The target was a bacterial NIPSNAP domain-containing protein.

Target sequence: MILVRNIFQLKFGKAREAKALIKESEALMKQHGSHPTRYLTDLTGPYYTLVMETTYESLTALEKSQSETMGTKDFSDWYQRFTPLVESGHREIFSVVD

Starting antibody Fv, with the heavy chain (HC) and light chain (LC) each numbered sequentially: VH: QVQLQESGPGLVKPSETLSLTCTVSGFPIRGYFLHWVRQAPGKGLEWLGVIYSLGSANYNTPFTSRLTISVDTSKNQFSLKLSSVTAADTAVYYCARFDSLALDHWGQGTLVTVSS VL: EIVLTQSPDFQSVTPKEKVTITCRASQSVDSFLHWYQQKPDQSPKLLIKHASTLESGIPSRFSGSGSGTDFTLTINSLEAEDAATYYCQQSYQQPNTFGQGTKLEIK

Structure prediction before any mutation:
Amino acid sequence: MILVRNIFQLKFGKAREAKALIKESEALMKQHGSHPTRYLTDLTGPYYTLVMETTYESLTALEKSQSETMGTKDFSDWYQRFTPLVESGHREIFSVVD
Amino acid sequence: QVQLQESGPGLVKPSETLSLTCTVSGFPIRGYFLHWVRQAPGKGLEWLGVIYSLGSANYNTPFTSRLTISVDTSKNQFSLKLSSVTAADTAVYYCARFDSLALDHWGQGTLVTVSS
Amino acid sequence: EIVLTQSPDFQSVTPKEKVTITCRASQSVDSFLHWYQQKPDQSPKLLIKHASTLESGIPSRFSGSGSGTDFTLTINSLEAEDAATYYCQQSYQQPNTFGQGTKLEIK
Repeated sequence: MILVRNIFQLKFGKAREAKALIKESEALMKQHGSHPTRYLTDLTGPYYTLVMETTYESLTALEKSQSETMGTKDFSDWYQRFTPLVESGHREIFSVVD
Repeated sequence: QVQLQESGPGLVKPSETLSLTCTVSGFPIRGYFLHWVRQAPGKGLEWLGVIYSLGSANYNTPFTSRLTISVDTSKNQFSLKLSSVTAADTAVYYCARFDSLALDHWGQGTLVTVSS
Repeated sequence: EIVLTQSPDFQSVTPKEKVTITCRASQSVDSFLHWYQQKPDQSPKLLIKHASTLESGIPSRFSGSGSGTDFTLTINSLEAEDAATYYCQQSYQQPNTFGQGTKLEIK
């Protein structure tokens, strides 16, 4: 079991627009098979931080899910609307301790 | 112009396999989801399943053991096979394009009757 | 799975009246609920997507509203050609479910 955390620094003033697009991305992800996803924003730290956390069974499951998602028109159209809202980002991947 | 057209046998015997083809034109099938929906005579719409651009499919729970959805990108065709059919599988079968989270274009439908 | 319940099942209506059809989801579908019109012996036709966005070519007398669990399709000043069965459908998560349908007839 792994936790994938995508951390985006949004452009200043773009939080509301980004949150709306995140709701659409949640529906798109569920069309590829449901993966538990949690969305977080900053209470402290850098302003306009958006975090997306998703759990996968393995790195192989993550790779398959990303390949299938990235190949769809709906995701491509969404991505083109999302990237102008983002200044920078990075990904962290953790093993879930059980 | 986006077009979808279902085709296949109109009559299928009980216990046999129902086999349908959806032929599409006016859009590249790569990158799109295609859905299958059916409607028993006088009844509502029932979602059967979906196929993605890489050929992966998901099925509505009652059909997971009997339903296969596939794609042939070289022929612009999607296929549906439903095994072990009964009279309850008599319906109009639709293929529909999924775009922007909605089914924006539908085929005209094909009636399949399951009868001895 | 998410169950969509429409109300009413059937309605007999007079031309030029305002018609309201509701759709209730068993859990939140956010704004990812869509409305289809199906005339006798025809395939369904997308009317409204994302709760309130009118599809291109659909008359402006149709409108949609709602979010979460409660959604409404409104026909302002009904026309005779609007006699049909109307379905809501969610695409928030699979299986992508439909409401049971609402049949409108003209008095």

All structures and outcomes here were computed rather than measured, so every effect on binding is a prediction.

## Design 1: HC S100I

HC S100I, in CDR-H3, ranked far lower than the starting design, which remained the baseline (the best design so far). HC Ser100 had made a backbone hydrogen bond to target Asp74. The mutant could not be placed reliably on the target, so its contacts were unknown. Isoleucine branches right beside the backbone and may have disturbed the loop there.

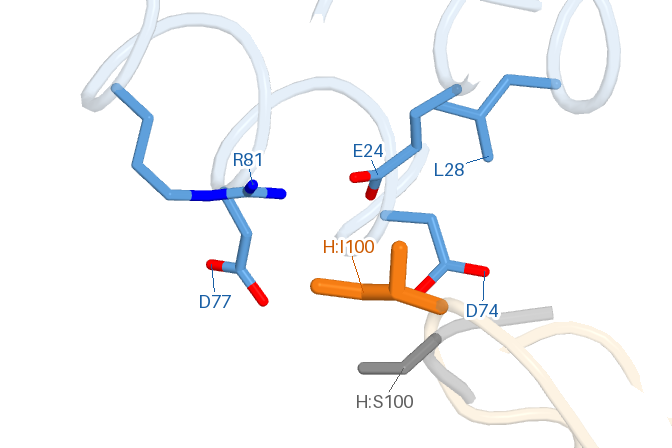
HC S100I laid onto the baseline pose, with the old side chain gray, the new one orange, and target Glu24, Leu28, Asp74, Asp77 and Arg81 blue. Throughout, dashed lines are the polar contacts of just the one model drawn; the text counts only contacts that most of the models share.

## Design 2: HC D99Y

With HC D99Y, the antibody was expected to be a stronger binder and became the baseline. HC Asp99 had formed a salt bridge with target Lys73, but it also sat close to the negative charges of target Asp74 and Asp77. Tyrosine packed against Lys73 and Asp74 and hydrogen-bonded to Asp77. Relief from repulsion, together with the new contacts, probably outweighed the lost salt bridge.

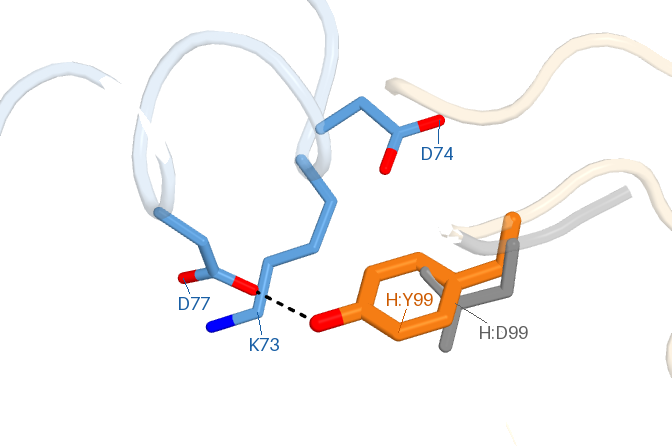
HC D99Y beside target Lys73, Asp74 and Asp77.

## Design 3: HC S100Y

HC S100Y ranked about level with the baseline and was not kept. In place of serine's backbone hydrogen bond to target Asp74, tyrosine hydrogen-bonded to target Glu24 and Arg81 and lay against Glu24, Asp74 and Trp78. Elsewhere, LC Gln93 lost its contact with target Lys30. The position could evidently hold a large residue, so isoleucine's problem was more likely shape than size.

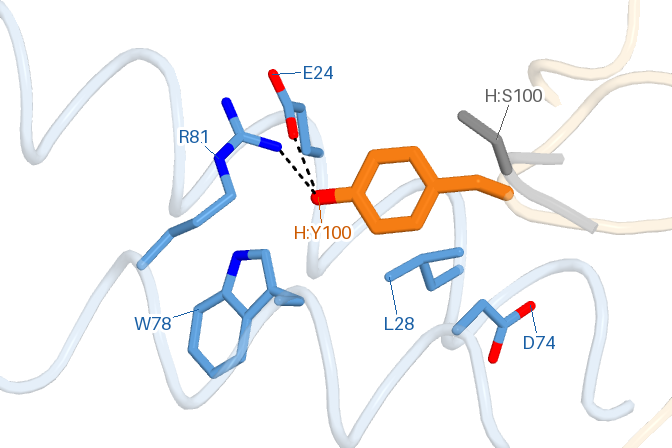
HC S100Y among target Glu24, Leu28, Asp74, Trp78 and Arg81.

## Design 4: HC Y32P

The CDR-H1 mutation HC Y32P was expected to give a much weaker binder and was dropped. HC Tyr32 had rested against target Lys73, whereas the proline mutant yielded no dependable model of the complex. Proline removes the aromatic ring and restricts the backbone, which might also have upset the neighboring backbone hydrogen bond between HC Gly31 and Lys73.

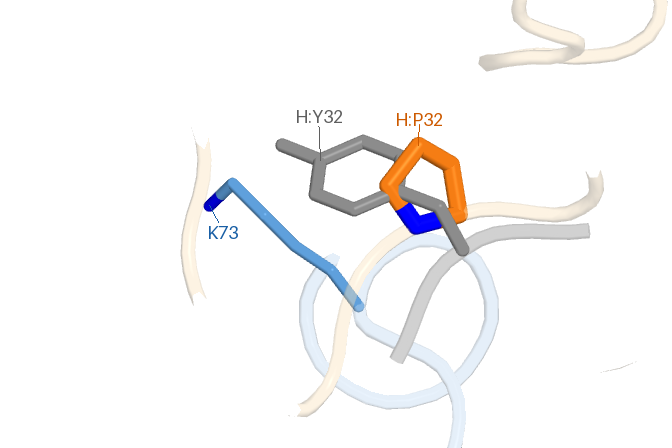
HC Y32P next to target Lys73.

## Design 5: HC F98T

HC F98T ranked lower, so phenylalanine stayed in CDR-H3. Its ring had packed against target Gln31, while the smaller threonine only grazed target Asp74. HC Leu101 picked up a contact with Gln31, but this apparently did not make up for the broad surface of the ring.

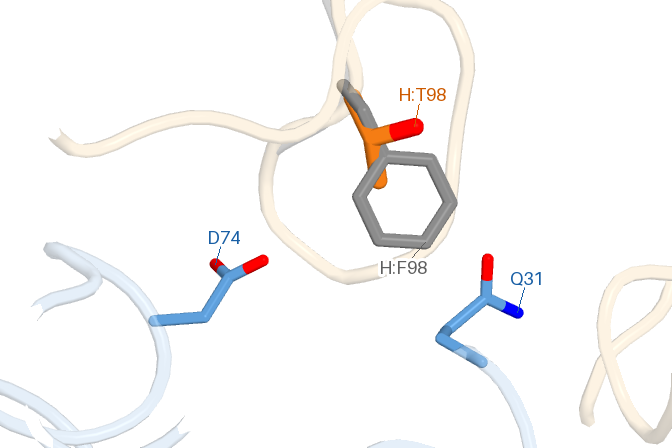
HC F98T with target Gln31 and Asp74.

## Design 6: HC N58F

HC N58F, in CDR-H2, left the ranking essentially unchanged and was not adopted. Asparagine had made only glancing contact with target Gln31 and His32, and phenylalanine found no consistent partner. The position seemed too peripheral for added hydrophobic surface to matter.

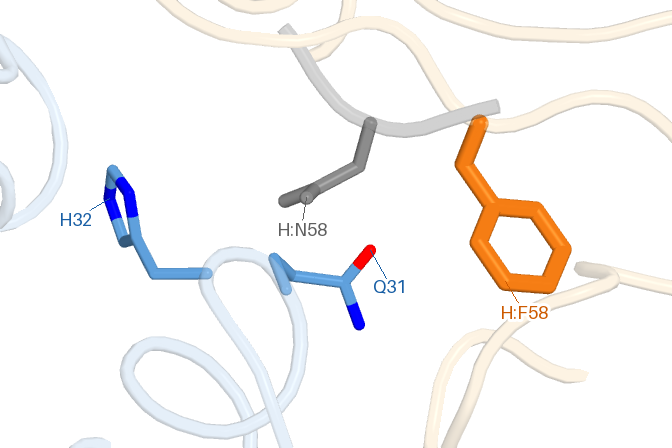
HC N58F with target Gln31 and His32.

## Design 7: HC Y32F and LC Y92K

Together, HC Y32F and LC Y92K ranked far lower, and neither was kept. In the baseline, HC Tyr32 packed against target Lys73, and LC Tyr92 in CDR-L3 hydrogen-bonded to target Glu26 and Lys30. The double mutant's placement was too uncertain to assign contacts. The new lysine may have been repelled by Lys30, but its effect could not be separated from the loss of the HC Tyr32 hydroxyl.

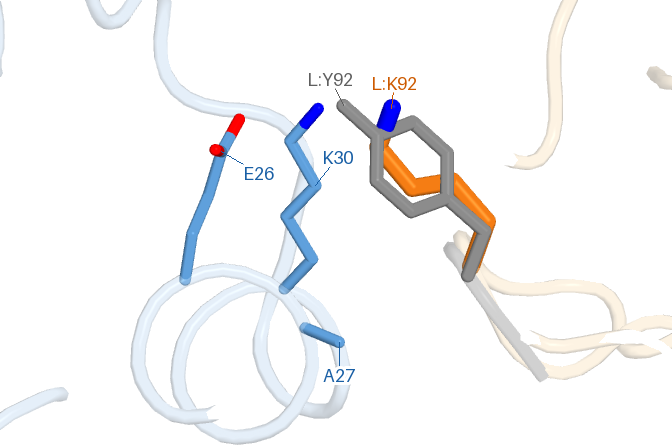
LC Y92K laid onto the baseline pose near target Glu26, Ala27 and Lys30.

## Design 8: LC Y92L

The LC Y92L mutant was expected to bind about as well as the baseline, which was retained. Leucine gave up tyrosine's hydrogen bonds to target Glu26 and Lys30 and only brushed target Ala27, Lys30 and Gln31. Packing of HC Tyr52 against target Glu68 and of LC Gln93 against Lys30 also disappeared. The unchanged rank suggested that these contacts had contributed little overall.

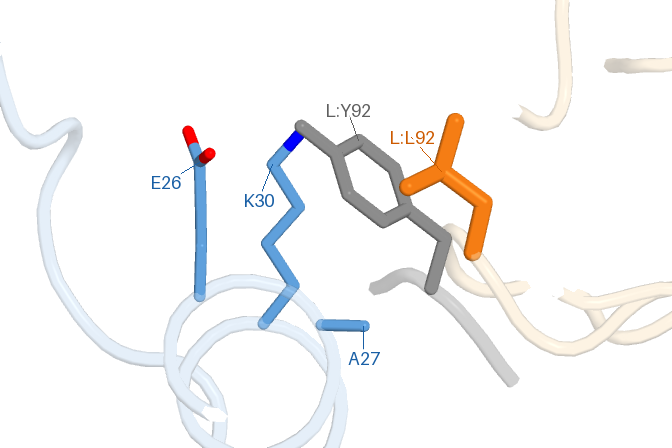
LC Y92L facing target Glu26, Ala27 and Lys30.

## Design 9: HC S56K

HC S56K, in CDR-H2, ranked higher and was carried forward. Serine had hydrogen-bonded to target Glu68, whereas lysine made only slight contact with it, and LC Gln93 no longer rested on target Lys30. These contacts did not explain the gain. One possibility was attraction between the positive lysine and Glu68, which does not require a fixed salt bridge.

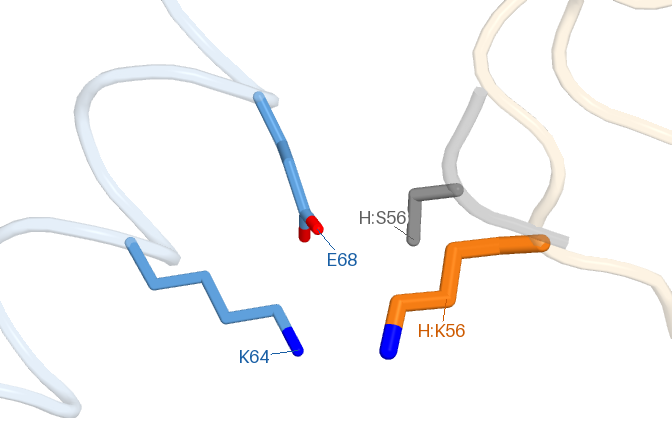
HC S56K near target Lys64 and Glu68.

## Design 10: HC Y52N and HC Y99A

Combining HC Y52N with HC Y99A was expected to give a weaker binder, so both tyrosines stayed. HC Tyr52 had hydrogen-bonded to the backbone of target Glu68 and packed against Glu68 and Thr72, while asparagine scarcely reached Glu68. HC Tyr99 had covered target Lys73, Asp74 and Asp77, with a hydrogen bond to the last, while alanine only skimmed Asp74. LC Gln94 also lost a hydrogen bond to target Gln31. Either missing ring, or both, could have caused the decline.

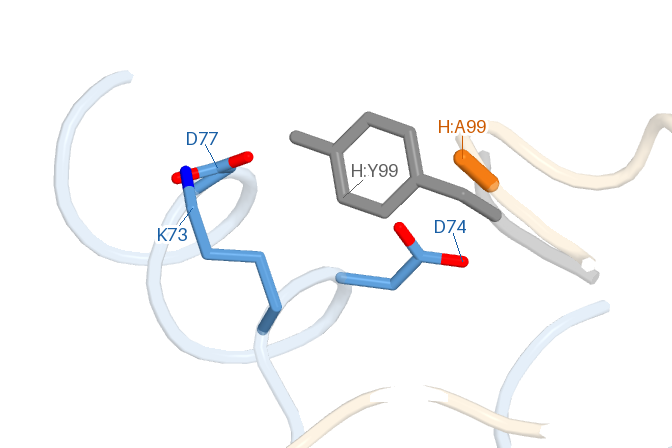
HC Y99A beside target Lys73, Asp74 and Asp77.

## Design 11: HC K56Y

With HC K56Y the design ranked lower, and lysine was kept. Its light contact with target Glu68 gave way to equally light contact between tyrosine and target His32 and Gly33. Neither residue packed firmly, which supported the idea that positive charge was the useful property here.

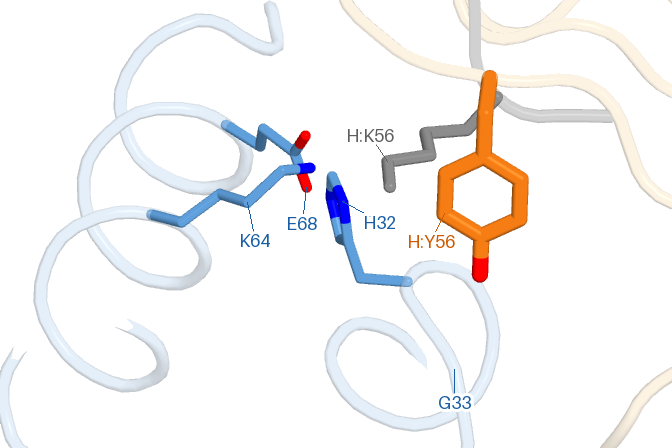
HC K56Y with target His32, Gly33, Lys64 and Glu68.

## Design 12: LC D30E and LC Y92W

The pair LC D30E and LC Y92W ranked higher, and both entered the baseline. In CDR-L1, LC Glu30 kept the packing and salt bridge that aspartate had made with target Lys23. LC Tyr92 had packed against and hydrogen-bonded to target Lys30, whereas tryptophan spread across Glu26, Ala27 and Lys30 on the target helix. Broader packing was a plausible cause, although this design alone could not separate the mutations.

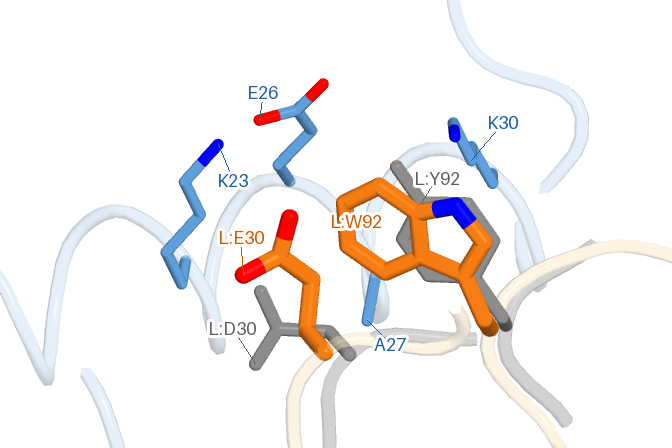
LC Y92W and LC D30E along target Lys23, Glu26, Ala27 and Lys30.

## Design 13: LC E30D

The reversion LC E30D made no appreciable difference to the rank, so glutamate stayed. The shorter aspartate still lay against target Lys23, though without the salt bridge in this model. Either acid appeared adequate, which pointed to LC Trp92 as the source of the preceding gain.

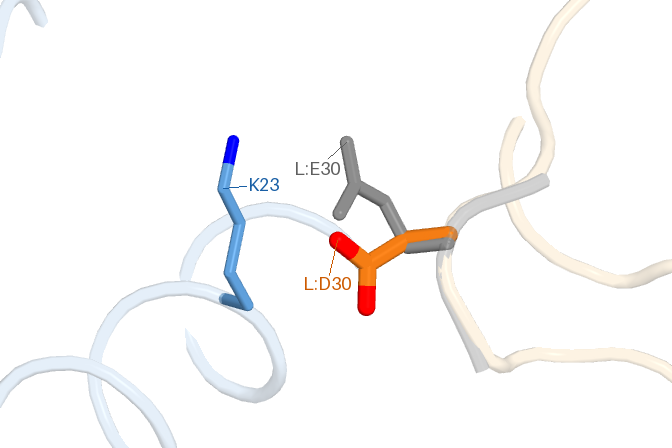
LC E30D next to target Lys23.

## Design 14: HC R30K and LC W92Y

A design carrying HC R30K and LC W92Y was expected to be a weaker binder and was set aside. Neither arginine nor lysine at HC position 30 engaged the target consistently. At LC position 92, tryptophan's packing against target Glu26, Ala27 and Lys30 dwindled to marginal contact with those residues and Gln31. LC Glu30 also came near the like charge of target Glu26. The contacts implicated the LC mutation without isolating it.

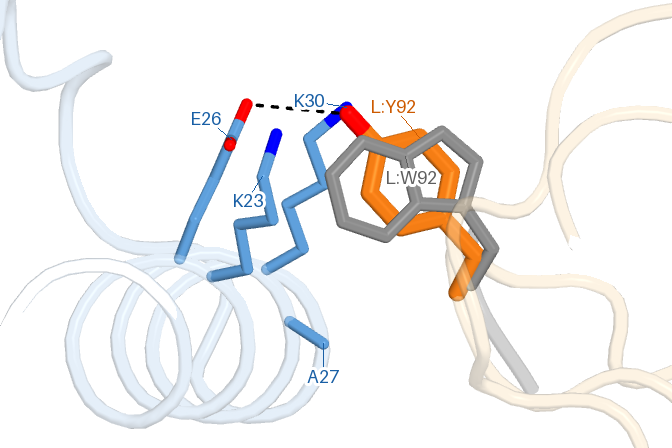
LC W92Y with target Lys23, Glu26, Ala27 and Lys30.

## Design 15: LC W92Y

On its own, LC W92Y ranked lower, leaving tryptophan in the baseline. Tyrosine packed against and hydrogen-bonded to target Lys30 but lacked tryptophan's packing against target Glu26 and Ala27. This single change confirmed the preference for tryptophan and suggested that covering the helix was worth more than the hydrogen bond.

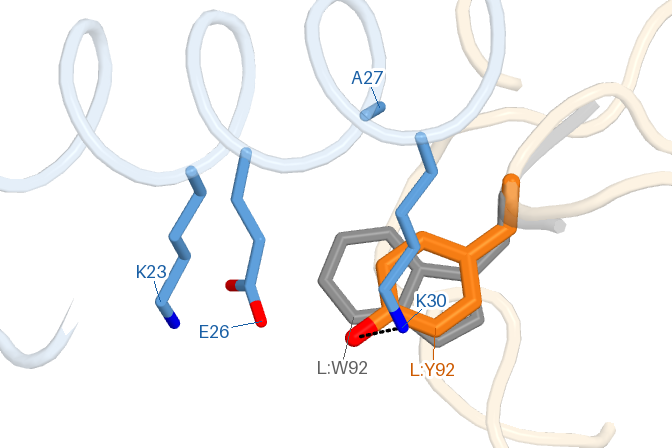
LC W92Y facing target Lys23, Glu26, Ala27 and Lys30.

## Design 16: LC F32G and LC W92L

LC F32G with LC W92L was expected to make a far weaker binder, and both were discarded. LC Phe32 had lain across target Lys23, Glu24 and Ala27, whereas glycine made no lasting contact. Leucine replaced tryptophan's packing with faint contacts to target Ala27, Lys30 and Gln31. LC Glu30 also lost its packing and salt bridge with Lys23, and LC Gln94 lost a hydrogen bond to Gln31. Removing both rings seemed to loosen the LC along the helix, though each mutation's share was unknown.

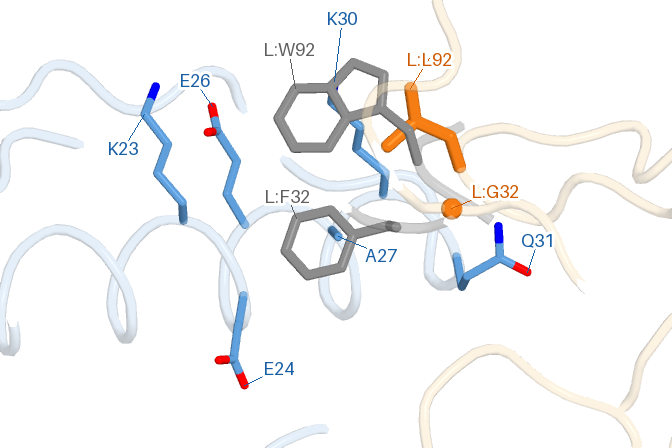
LC W92L and LC F32G along target Lys23, Glu24, Glu26, Ala27, Lys30 and Gln31.

## Design 17: HC G31A and HC L54F

HC G31A plus HC L54F ranked on a par with the baseline and was not taken up. Alanine preserved glycine's backbone-to-backbone hydrogen bond with target Lys73. HC Leu54 had no stable contact in the baseline, while phenylalanine packed against target Ser67 and Glu68. Either that packing added little or the two mutations offset each other.

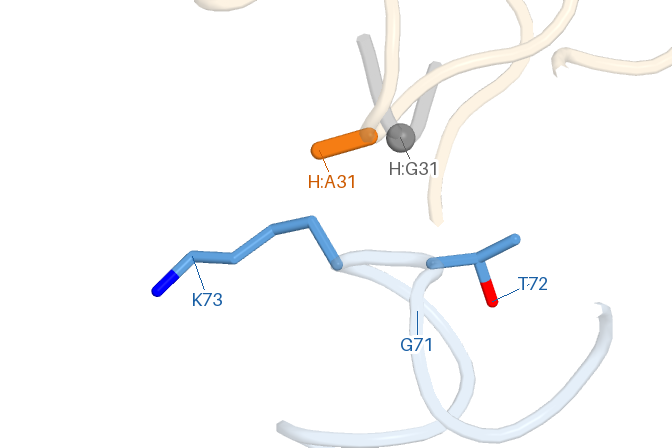
HC G31A beside target Gly71, Thr72 and Lys73.

## The best design and what the target favored

Design 12 was the best overall. It carried HC D99Y, HC S56K, LC D30E and LC Y92W, ranked far higher than the start, and had a confidently predicted interface.

Final sequence: VH: QVQLQESGPGLVKPSETLSLTCTVSGFPIRGYFLHWVRQAPGKGLEWLGVIYSLGKANYNTPFTSRLTISVDTSKNQFSLKLSSVTAADTAVYYCARFYSLALDHWGQGTLVTVSS VL: EIVLTQSPDFQSVTPKEKVTITCRASQSVESFLHWYQQKPDQSPKLLIKHASTLESGIPSRFSGSGSGTDFTLTINSLEAEDAATYYCQQSWQQPNTFGQGTKLEIK

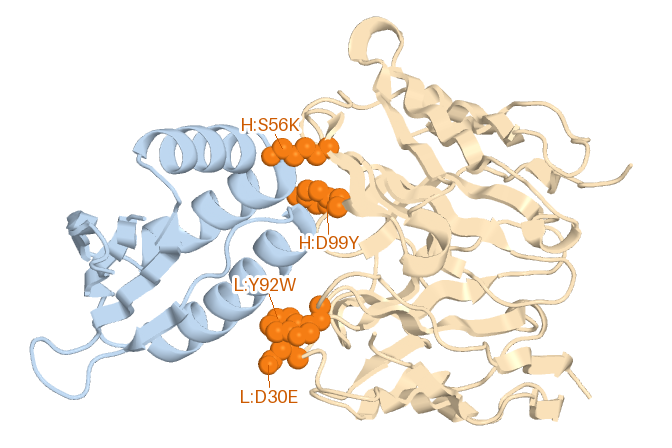
The final complex, with the target pale blue, the binder pale orange and the side chains that differ from the start as orange spheres.

Along the target helix from Lys23 to His32, the predictions favored broad aromatic side chains. Tryptophan outranked tyrosine at LC position 92, phenylalanine outranked threonine at HC position 98, and LC Phe32 covered target Lys23, Glu24 and Ala27. Either acid suited LC position 30, opposite Lys23. HC Phe33 and HC Leu101 added packing, and LC Ser91, Gln94 and Asn96 hydrogen-bonded to target Gln31, though these positions were never varied.

Around target Lys73, Asp74 and Asp77, the predictions favored a neutral tyrosine over an acid at HC position 99, flanked by the HC Tyr32 ring and backbone hydrogen bonds involving HC Gly31 and Ser100. Near target Glu68, lysine was the best residue tried at HC position 56, possibly for its charge.

The predictions argued against proline at HC position 32, isoleucine at HC position 100, the pairing of HC Y32F with LC Y92K, and trading well-packed rings for small side chains. Extra contacts alone were a poor guide, since designs with new rings at HC positions 54 and 100 touched more of the target without ranking higher.